Substitutions in a nanobody against a head decoration protein

The target is a head decoration protein from Hyphomicrobiales: MTVLTEKLGPGSCIIQEGDHFYSRDVVVVAAGVGVTYPANTVLGKITASGKYAIYNPANNDGSQTVAAILIYPVTGEDEATVLRRHCQVKAPILNWFSGATDNQKTAGITALAALGIIAR

The starting nanobody, numbered sequentially along its chain: QVQLVESGGGLVQPGGSLRLSCAASGFTVRDSFMSWVRQAPGEGFEWVSSISWDGRIYDGDSAKGRFTTSRDDAKNTLYLQMSNLQPEDTGVYYCATSVDDDDGDPKVSWGQGTQVTVSS

Here is the predicted structure of the unmutated complex.
Amino acid sequence: MTVLTEKLGPGSCIIQEGDHFYSRDVVVVAAGVGVTYPANTVLGKITASGKYAIYNPANNDGSQTVAAILIYPVTGEDEATVLRRHCQVKAPILNWFSGATDNQKTAGITALAALGIIAR
Amino acid sequence: QVQLVESGGGLVQPGGSLRLSCAASGFTVRDSFMSWVRQAPGEGFEWVSSISWDGRIYDGDSAKGRFTTSRDDAKNTLYLQMSNLQPEDTGVYYCATSVDDDDGDPKVSWGQGTQVTVSS
């Protein structure tokens, strides 16, 4: 086993051989002026900006696809710690986009699981 | 490039058993987070089970007590052993893997699926 070397360059990461992924990352979360996302909000990633916003399957900016779960509340726009991979969370305490149906929540949980975030 | 090929589906009677296989190429199954997901006719996707790189298995409600997920690292293949199959288990079963892209973002790749039909 050797210590893996991170690739240098914009947006590159090296997968560490033999090491486990950390489940947490720091990302920019953009809730909006005067808006607070509570802890456990399911987030998607806006492709153009790389910022995270509340997941909603009706969107078309990239945030229609699950990407992370918010650990601590964020108001406005701020750097925030999220669960982004390889973790297990309690499904009943997740906060979904407004108006999410049970079927939409099930679809979101399925997509999170495929990403490596197990919600049960 | 990542490729996943499911096989082993078919027609079975209620109470029957099937073993699904997911042959992987372009990545190492042992180093990956892998999942089984299914879609019944006219329904959304439902998470069935996952296995992490450290061998931990996570079962969804549909899999508990009836389905067993495993992998063979030497054959680079994921398996789903299904028992006591019922008509509601009918659907297309997909294998999925989450692998970081060059920017370090987790990305999900899907296989084409294998049909399971449980009917008298």
């Amino acid at each position: 086993m050797t210590v893996l070397t991170e690739k240098l360059g914009p947006g590159s990461c090296i997968i560490q051989e033999g090491d486990h992924f950390y489940s947490r990352d720091v990302v920019v979360v953009a809730a909006g002026v005067g808006v607070t996302y509570p802890a456990n909000t399911v987030l998607g990633k806006i492709t153009a900006s790389g910022k995270y916003a509340i997941y909603n399957p009706a969107n078309n900016d990239g945030s229609q696809t699950v990407a992370a779960i918010l650990i601590y509340p964020v108001t406005g726009e701020d750097e925030a710690t999220v669960l982004r991979r390889h973790c297990q969370v309690k499904a009943p305490i997740l906060n979904w986009f407004s108006g999410a149906t049970d079927n939409q929540k099930t679809a979101g949980i399925t997509a999170l699981a495929a990403l490596g975030i197990i919600a049960r | 490039q990542v490729q996943l090929v499911e096989s082993g589906g078919g027609l079975v009677q209620p109470g029957g058993s099937l073993r699904l296989s997911c042959a992987a190429s372009g990545f190492t199954v042992r180093d990956s987070f892998m999942s089984w997901v299914r879609q019944a006719p006219g329904e959304g996707f439902e998470w069935v089970s996952s296995i992490s790189w450290d061998g931990r298995i996570y079962d969804g409600d549909s899999a508990k007590g009836r389905f067993t997920t495993s992998r063979d690292d030497a054959k680079n293949t994921l398996y789903l052993q299904m028992s006591n199959l019922q008509p509601e288990d009918t659907g297309v079963y997909y294998c999925a893997t989450s692998v970081d892209d060059d920017d370090g973002d987790p990305k999900v790749s899907w296989g084409q699926g294998t049909q399971v039909t449980v009917s008298s």

Every structure and binding verdict here comes from computation, not from experiment.

Problem: The binder's CDR3 residue Pro106 rests against target Arg84, Arg85 and Leu115. Would you expect changing proline 106 to tryptophan to help it engage the target?

Solution: No, predicted binding is far weaker, and no reliable pose emerges. The large indole may not fit, and the loop may need proline's rigidity.

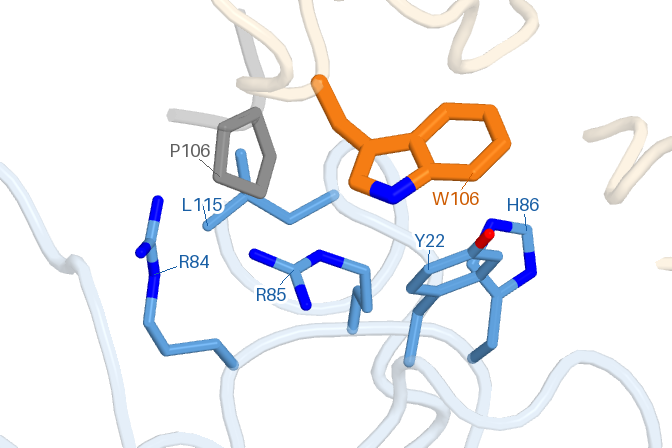
Proline 106 to tryptophan near Arg84, Arg85 and Leu115, with the old side chain gray, the new one orange and target residues blue. Here and below, any dashes link polar atoms that lie close in one sampled model; some don't hold up in repeat predictions, and the text doesn't count them.

Problem: In CDR2, Tyr58 lies against target Gln88 and Ile118. Rank tyrosine 58 to phenylalanine against the starting design: which binds more strongly?

Solution: They look equivalent in the model, so tyrosine stays. Phenylalanine keeps both contacts, suggesting that the ring matters more than the hydroxyl here.

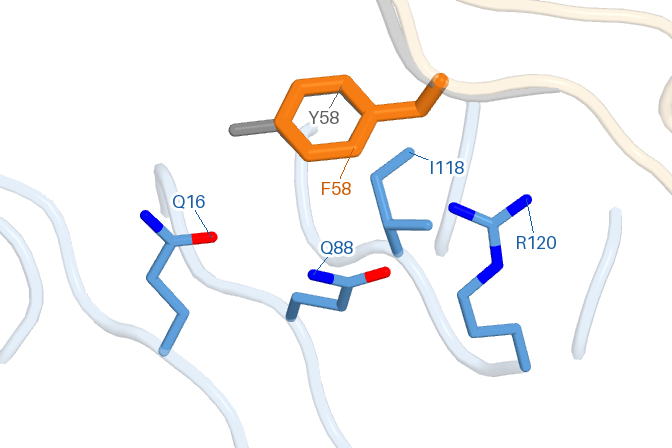
Tyrosine 58 to phenylalanine near target Gln88 and Ile118.

Problem: Ser98 in CDR3 touches target Leu115 and hydrogen bonds to its backbone. What's the verdict on serine 98 to glutamate?

Solution: Unfavorable: predicted binding is much weaker, with no dependable pose. A longer, charged side chain probably suits this nonpolar spot poorly.

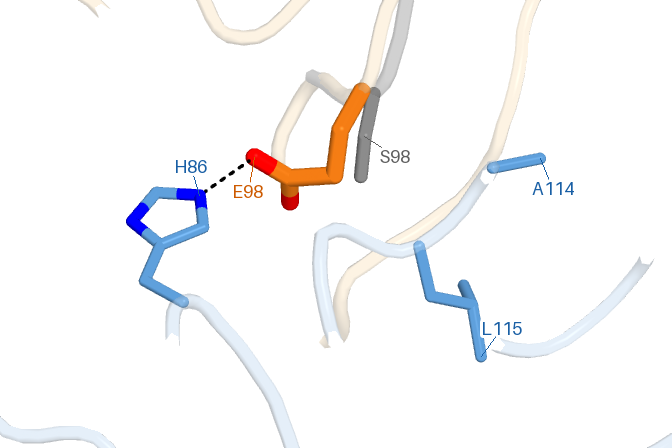
Serine 98 to glutamate near target Ala114 and Leu115.

Problem: Asp105 in CDR3 forms salt bridges with target Lys45 and Arg84. How would you rate aspartate 105 to proline?

Solution: Most likely very harmful, as the model cannot place this variant confidently. Proline offers no polar group to these basic residues and may distort the loop.

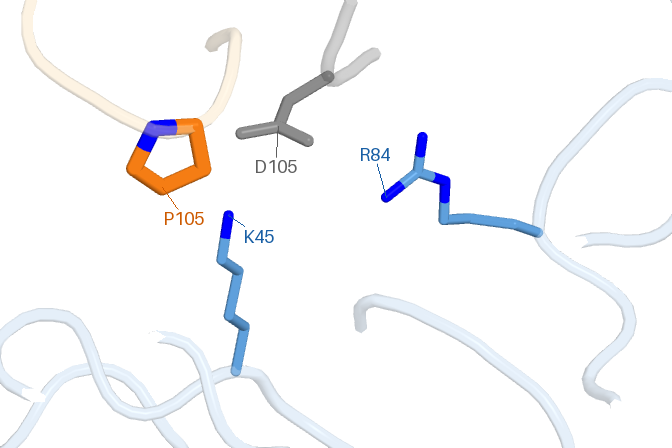
Aspartate 105 to proline, overlaid on the earlier pose, near target Lys45 and Arg84.

Problem: Phe33 in CDR1 packs against target His86, Gly116 and Ile118, while Ser98 meets Leu115. Does phenylalanine 33 to glycine with serine 98 to proline improve binding?

Solution: No, predicted binding declines. Gly33 only grazes His86, while Pro98 still touches Leu115. The binder shifts, gaining CDR2 contacts with target Gln16, Glu17 and Gln88 but losing backbone hydrogen bonds to Thr110 and Arg120. Losing the ring is a plausible cause, though either substitution could contribute.

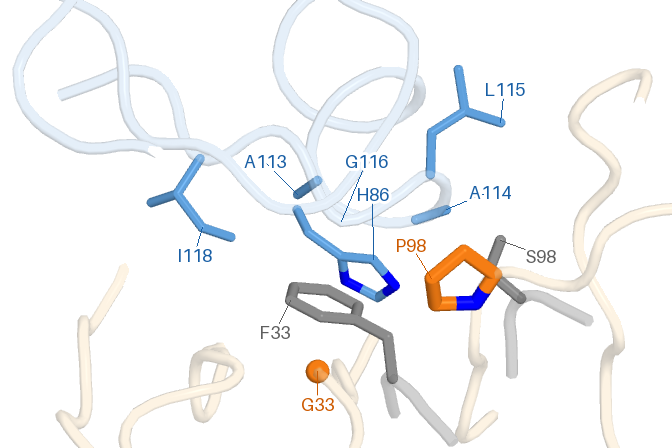
Phenylalanine 33 to glycine and serine 98 to proline near target His86, Leu115 and Ile118.

Problem: Phe33 and Tyr58 both contact target Ile118. Would you expect phenylalanine 33 to aspartate with tyrosine 58 to lysine to help?

Solution: No, the pair should hinder engagement severely, and no convincing complex is predicted. Two charges replace two rings beside a hydrophobic residue, which probably costs packing, but their effects cannot be separated.

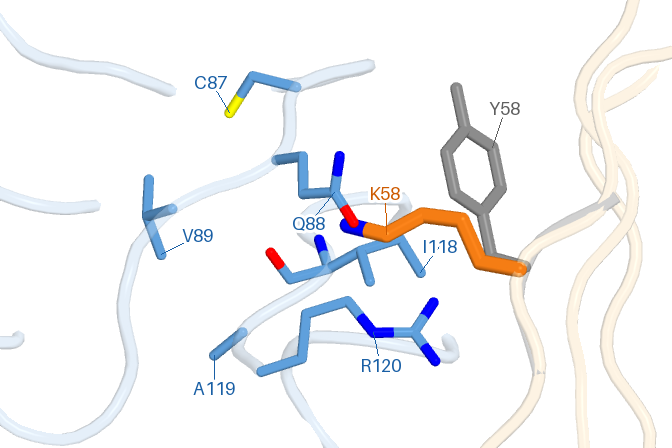
Tyrosine 58 to lysine, overlaid on the earlier pose, near target Gln88, Ile118 and Arg120.

Problem: Tyr58 meets target Gln88 and Ile118, and CDR3's Gly104 makes backbone hydrogen bonds to Arg84 and Arg85. Which binds more strongly, the starting design or tyrosine 58 to threonine with glycine 104 to valine?

Solution: The starting design is predicted to be far stronger, and the variant finds no reliable pose. Threonine may be too short to replace the ring, valine may disfavor glycine's backbone shape, or both.

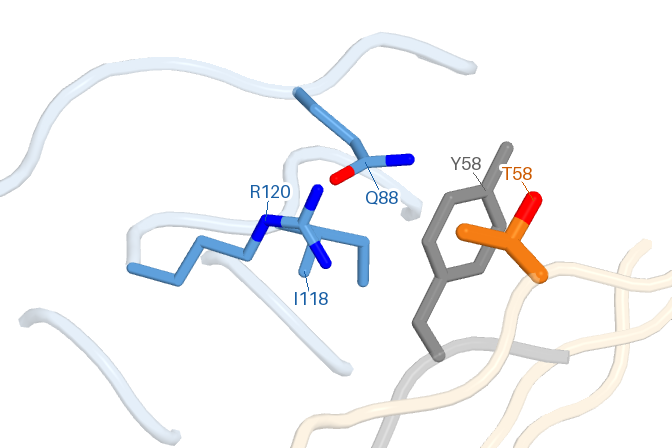
Tyrosine 58 to threonine near target Gln88 and Ile118.

Problem: Ser98 offers target Leu115 both packing and a hydrogen bond. What's the verdict on serine 98 to valine?

Solution: Favorable: predicted binding is stronger, making this the best design so far. Val98 keeps the packing without the hydrogen bond, so a compact nonpolar group seems to suit this spot. Elsewhere, Tyr58 gains packing and a hydrogen bond with target His86, while Pro106 leaves Leu115.

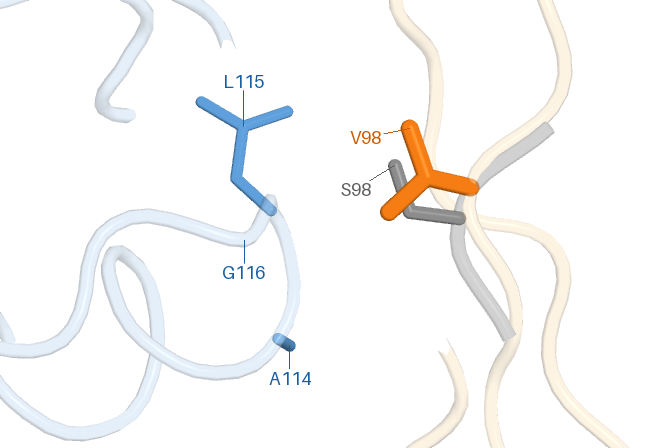
Serine 98 to valine near target Ala114, Leu115 and Gly116.

Problem: Val98 now sits against target Leu115. How would you rate valine 98 to leucine?

Solution: Most likely very harmful to predicted binding, so valine stays. Leucine still touches Leu115, but Phe33's packing and Tyr58's hydrogen bond with target His86 disappear, as does a hydrogen bond from binder Arg56 to Gln16. The longer side chain may nudge these neighbors away from the target.

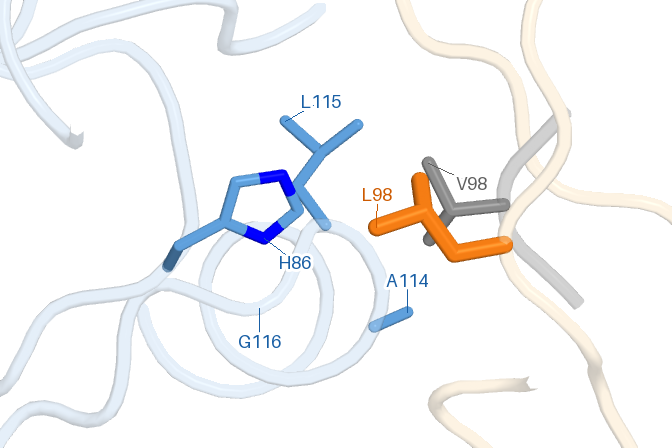
Valine 98 to leucine near target His86 and Leu115.

Problem: Trp53 in CDR2 touches target Tyr22 and His86, and Val98 touches Leu115. Does tryptophan 53 to leucine with valine 98 to phenylalanine improve on the best design so far?

Solution: No, predicted binding falls sharply, with no trustworthy pose. Crowding at 98 would agree with the leucine result, but losing tryptophan's broad ring may also matter.

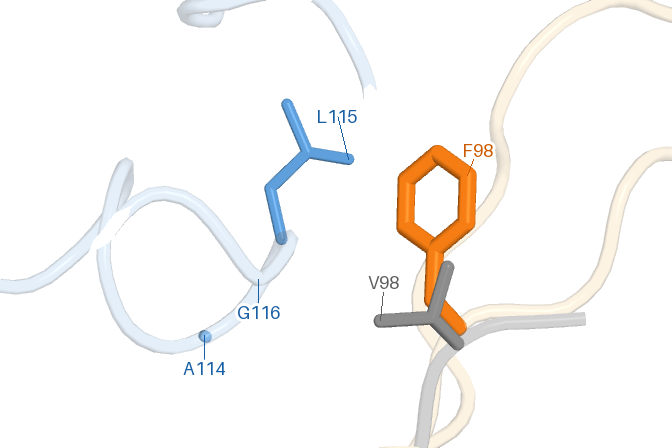
Valine 98 to phenylalanine, overlaid on the earlier pose, near target Ala114, Leu115 and Gly116.

Problem: Phe33 covers target His86, Gly116 and Ile118, and Pro106 meets Arg84 and Arg85. Would you expect phenylalanine 33 to methionine with proline 106 to serine to help?

Solution: No, engagement should suffer greatly, and the model settles on no clear pose. Both substitutions trade a rigid ring for something more flexible, and either might loosen the fit.

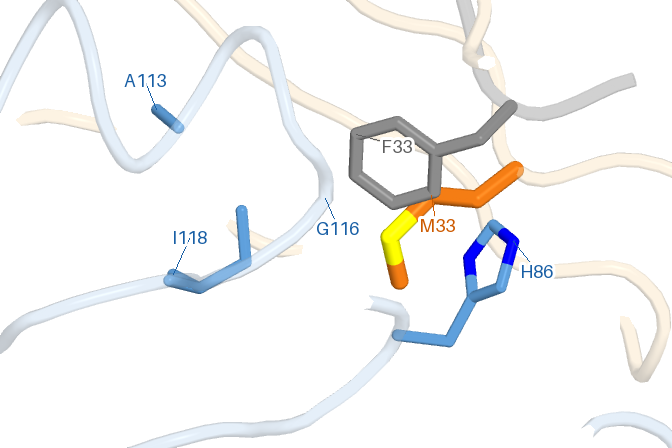
Phenylalanine 33 to methionine near target His86, Gly116 and Ile118.

Problem: In CDR3, Asp100 forms a salt bridge with target Arg85, and Asp105 with Lys45 and Arg84. Rank aspartate 100 to glutamate with aspartate 105 to serine against the best design so far.

Solution: The variant appears stronger in the model, and both substitutions join Val98. Glu100 keeps the Arg85 bridge, Ser105 hydrogen bonds to Lys45 and Arg84, and binder Asp103 gains a bridge to Lys45. Binder Val37 loses contact with Thr110, and Pro106 with Arg85. The loop may fit the basic patch better, though neither substitution can be credited alone.

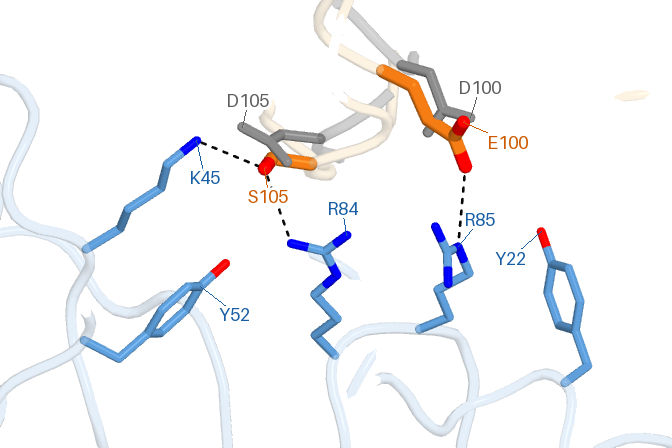
Aspartate 100 to glutamate and aspartate 105 to serine near target Lys45, Arg84 and Arg85.

Problem: Phe33 packs against target His86, Gly116 and Ile118, while CDR2's Ser50 just brushes Ala113 and Ile118. What's the verdict on phenylalanine 33 to tyrosine with serine 50 to valine?

Solution: Unfavorable: predicted binding is much weaker, without a credible pose. Both add bulk near Ile118, where space may be tight, but neither is tested alone.

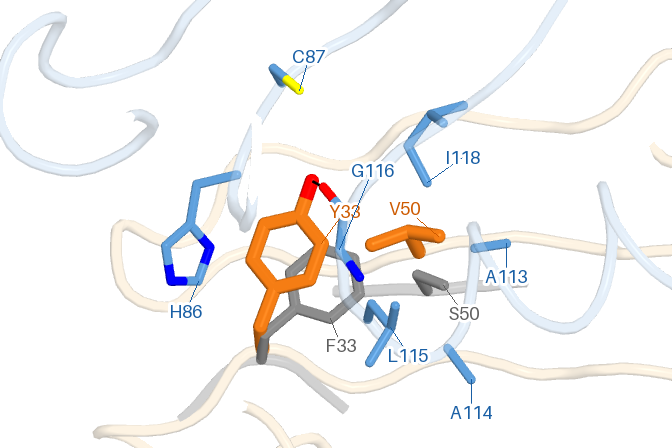
Phenylalanine 33 to tyrosine and serine 50 to valine near target His86, Ala113 and Ile118.

Problem: Lys107 in CDR3 makes only glancing contact with target Leu115. How would you rate lysine 107 to tyrosine?

Solution: Most likely beneficial: predicted binding improves, and Tyr107 is carried forward. It too only grazes Leu115, so the contacts do not explain the gain. Removing a positive charge from a loop facing basic target residues is one possibility.

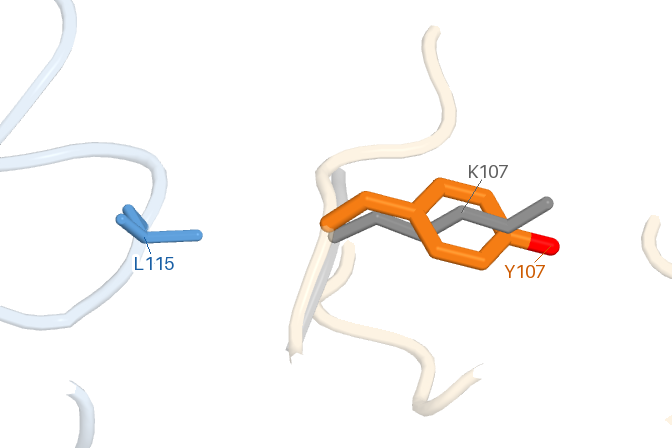
Lysine 107 to tyrosine near target Leu115.

Problem: Arg56 in CDR2 now forms a salt bridge with target Glu17. Does arginine 56 to lysine improve on the best design so far?

Solution: No, predicted binding is on a par, and arginine stays. Lysine loses the bridge and only brushes target Gln16, suggesting that this ion pair contributes little.

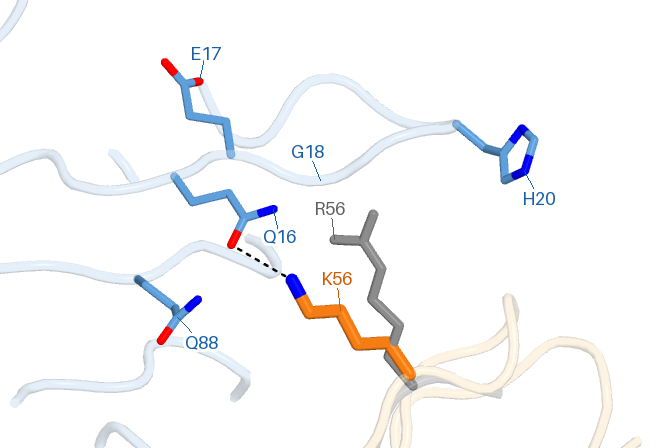
Arginine 56 to lysine near target Gln16 and Glu17.

Problem: The binder's Glu100 pairs with target Arg85. Would you expect glutamate 100 to isoleucine to help engagement?

Solution: No, predicted binding is far weaker, so glutamate stays. Isoleucine touches Arg85 but cannot pair with its charge, and binder Asp101 loses its bridge to target Lys45. New contacts from Asp103 to Arg84 and from Pro106 to Leu115 apparently cannot make up for the lost electrostatics.

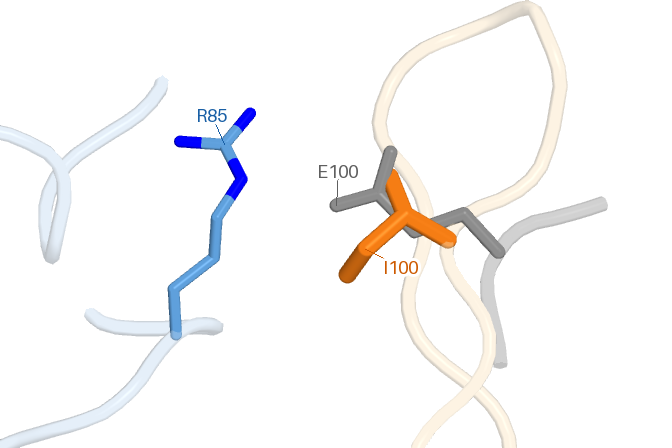
Glutamate 100 to isoleucine near target Arg85.

Problem: Val108 in CDR3 lies against Ala114 and Leu115 on a target helix. Which binds more strongly, valine 108 to isoleucine or the best design so far?

Solution: The best design so far is predicted to be much stronger. Isoleucine keeps both contacts and Pro106 regains Leu115, but framework Trp110 loses target Ala114. The extra carbon may hold the binder's neighboring residues off the helix.

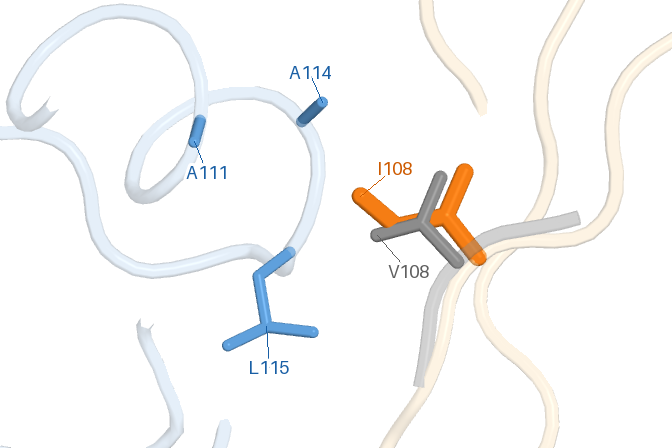
Valine 108 to isoleucine near target Ala114 and Leu115.

The best design overall carries serine 98 to valine, aspartate 100 to glutamate, aspartate 105 to serine and lysine 107 to tyrosine. It has a confidently modelled interface and is predicted to bind far better than the start.

Its sequence is: QVQLVESGGGLVQPGGSLRLSCAASGFTVRDSFMSWVRQAPGEGFEWVSSISWDGRIYDGDSAKGRFTTSRDDAKNTLYLQMSNLQPEDTGVYYCATVVEDDDGSPYVSWGQGTQVTVSS

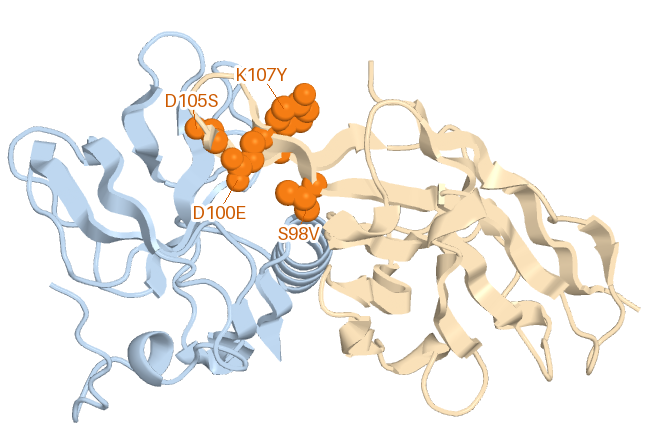
The final complex, with the target pale blue, the binder pale orange and the side chains that differ from the start as orange spheres.

Against the target helix bearing Thr110, Ala113, Ala114 and Leu115, the predictions favor closely fitted nonpolar groups: Val98 and Val108, supported by framework Trp47 and Trp110 and a backbone hydrogen bond from Phe45. Around target His86, Gln88 and Ile118, they favor keeping the aromatic Phe33, Trp53 and Tyr58, although 33 and 53 are only changed alongside other positions.

For the basic patch of target Lys45, Arg84 and Arg85, they favor an acidic, polar CDR3, with a carboxylate at 100, Asp101 and Asp103 nearby, hydrogen bonding from Ser105, and Gly104 and Pro106 retained. Tyrosine is preferred to lysine at 107, while the bridge from Arg56 looks dispensable. The predictions argue against enlarging either valine, placing glutamate at 98, removing the charge at 100, or putting proline at 105 or tryptophan at 106.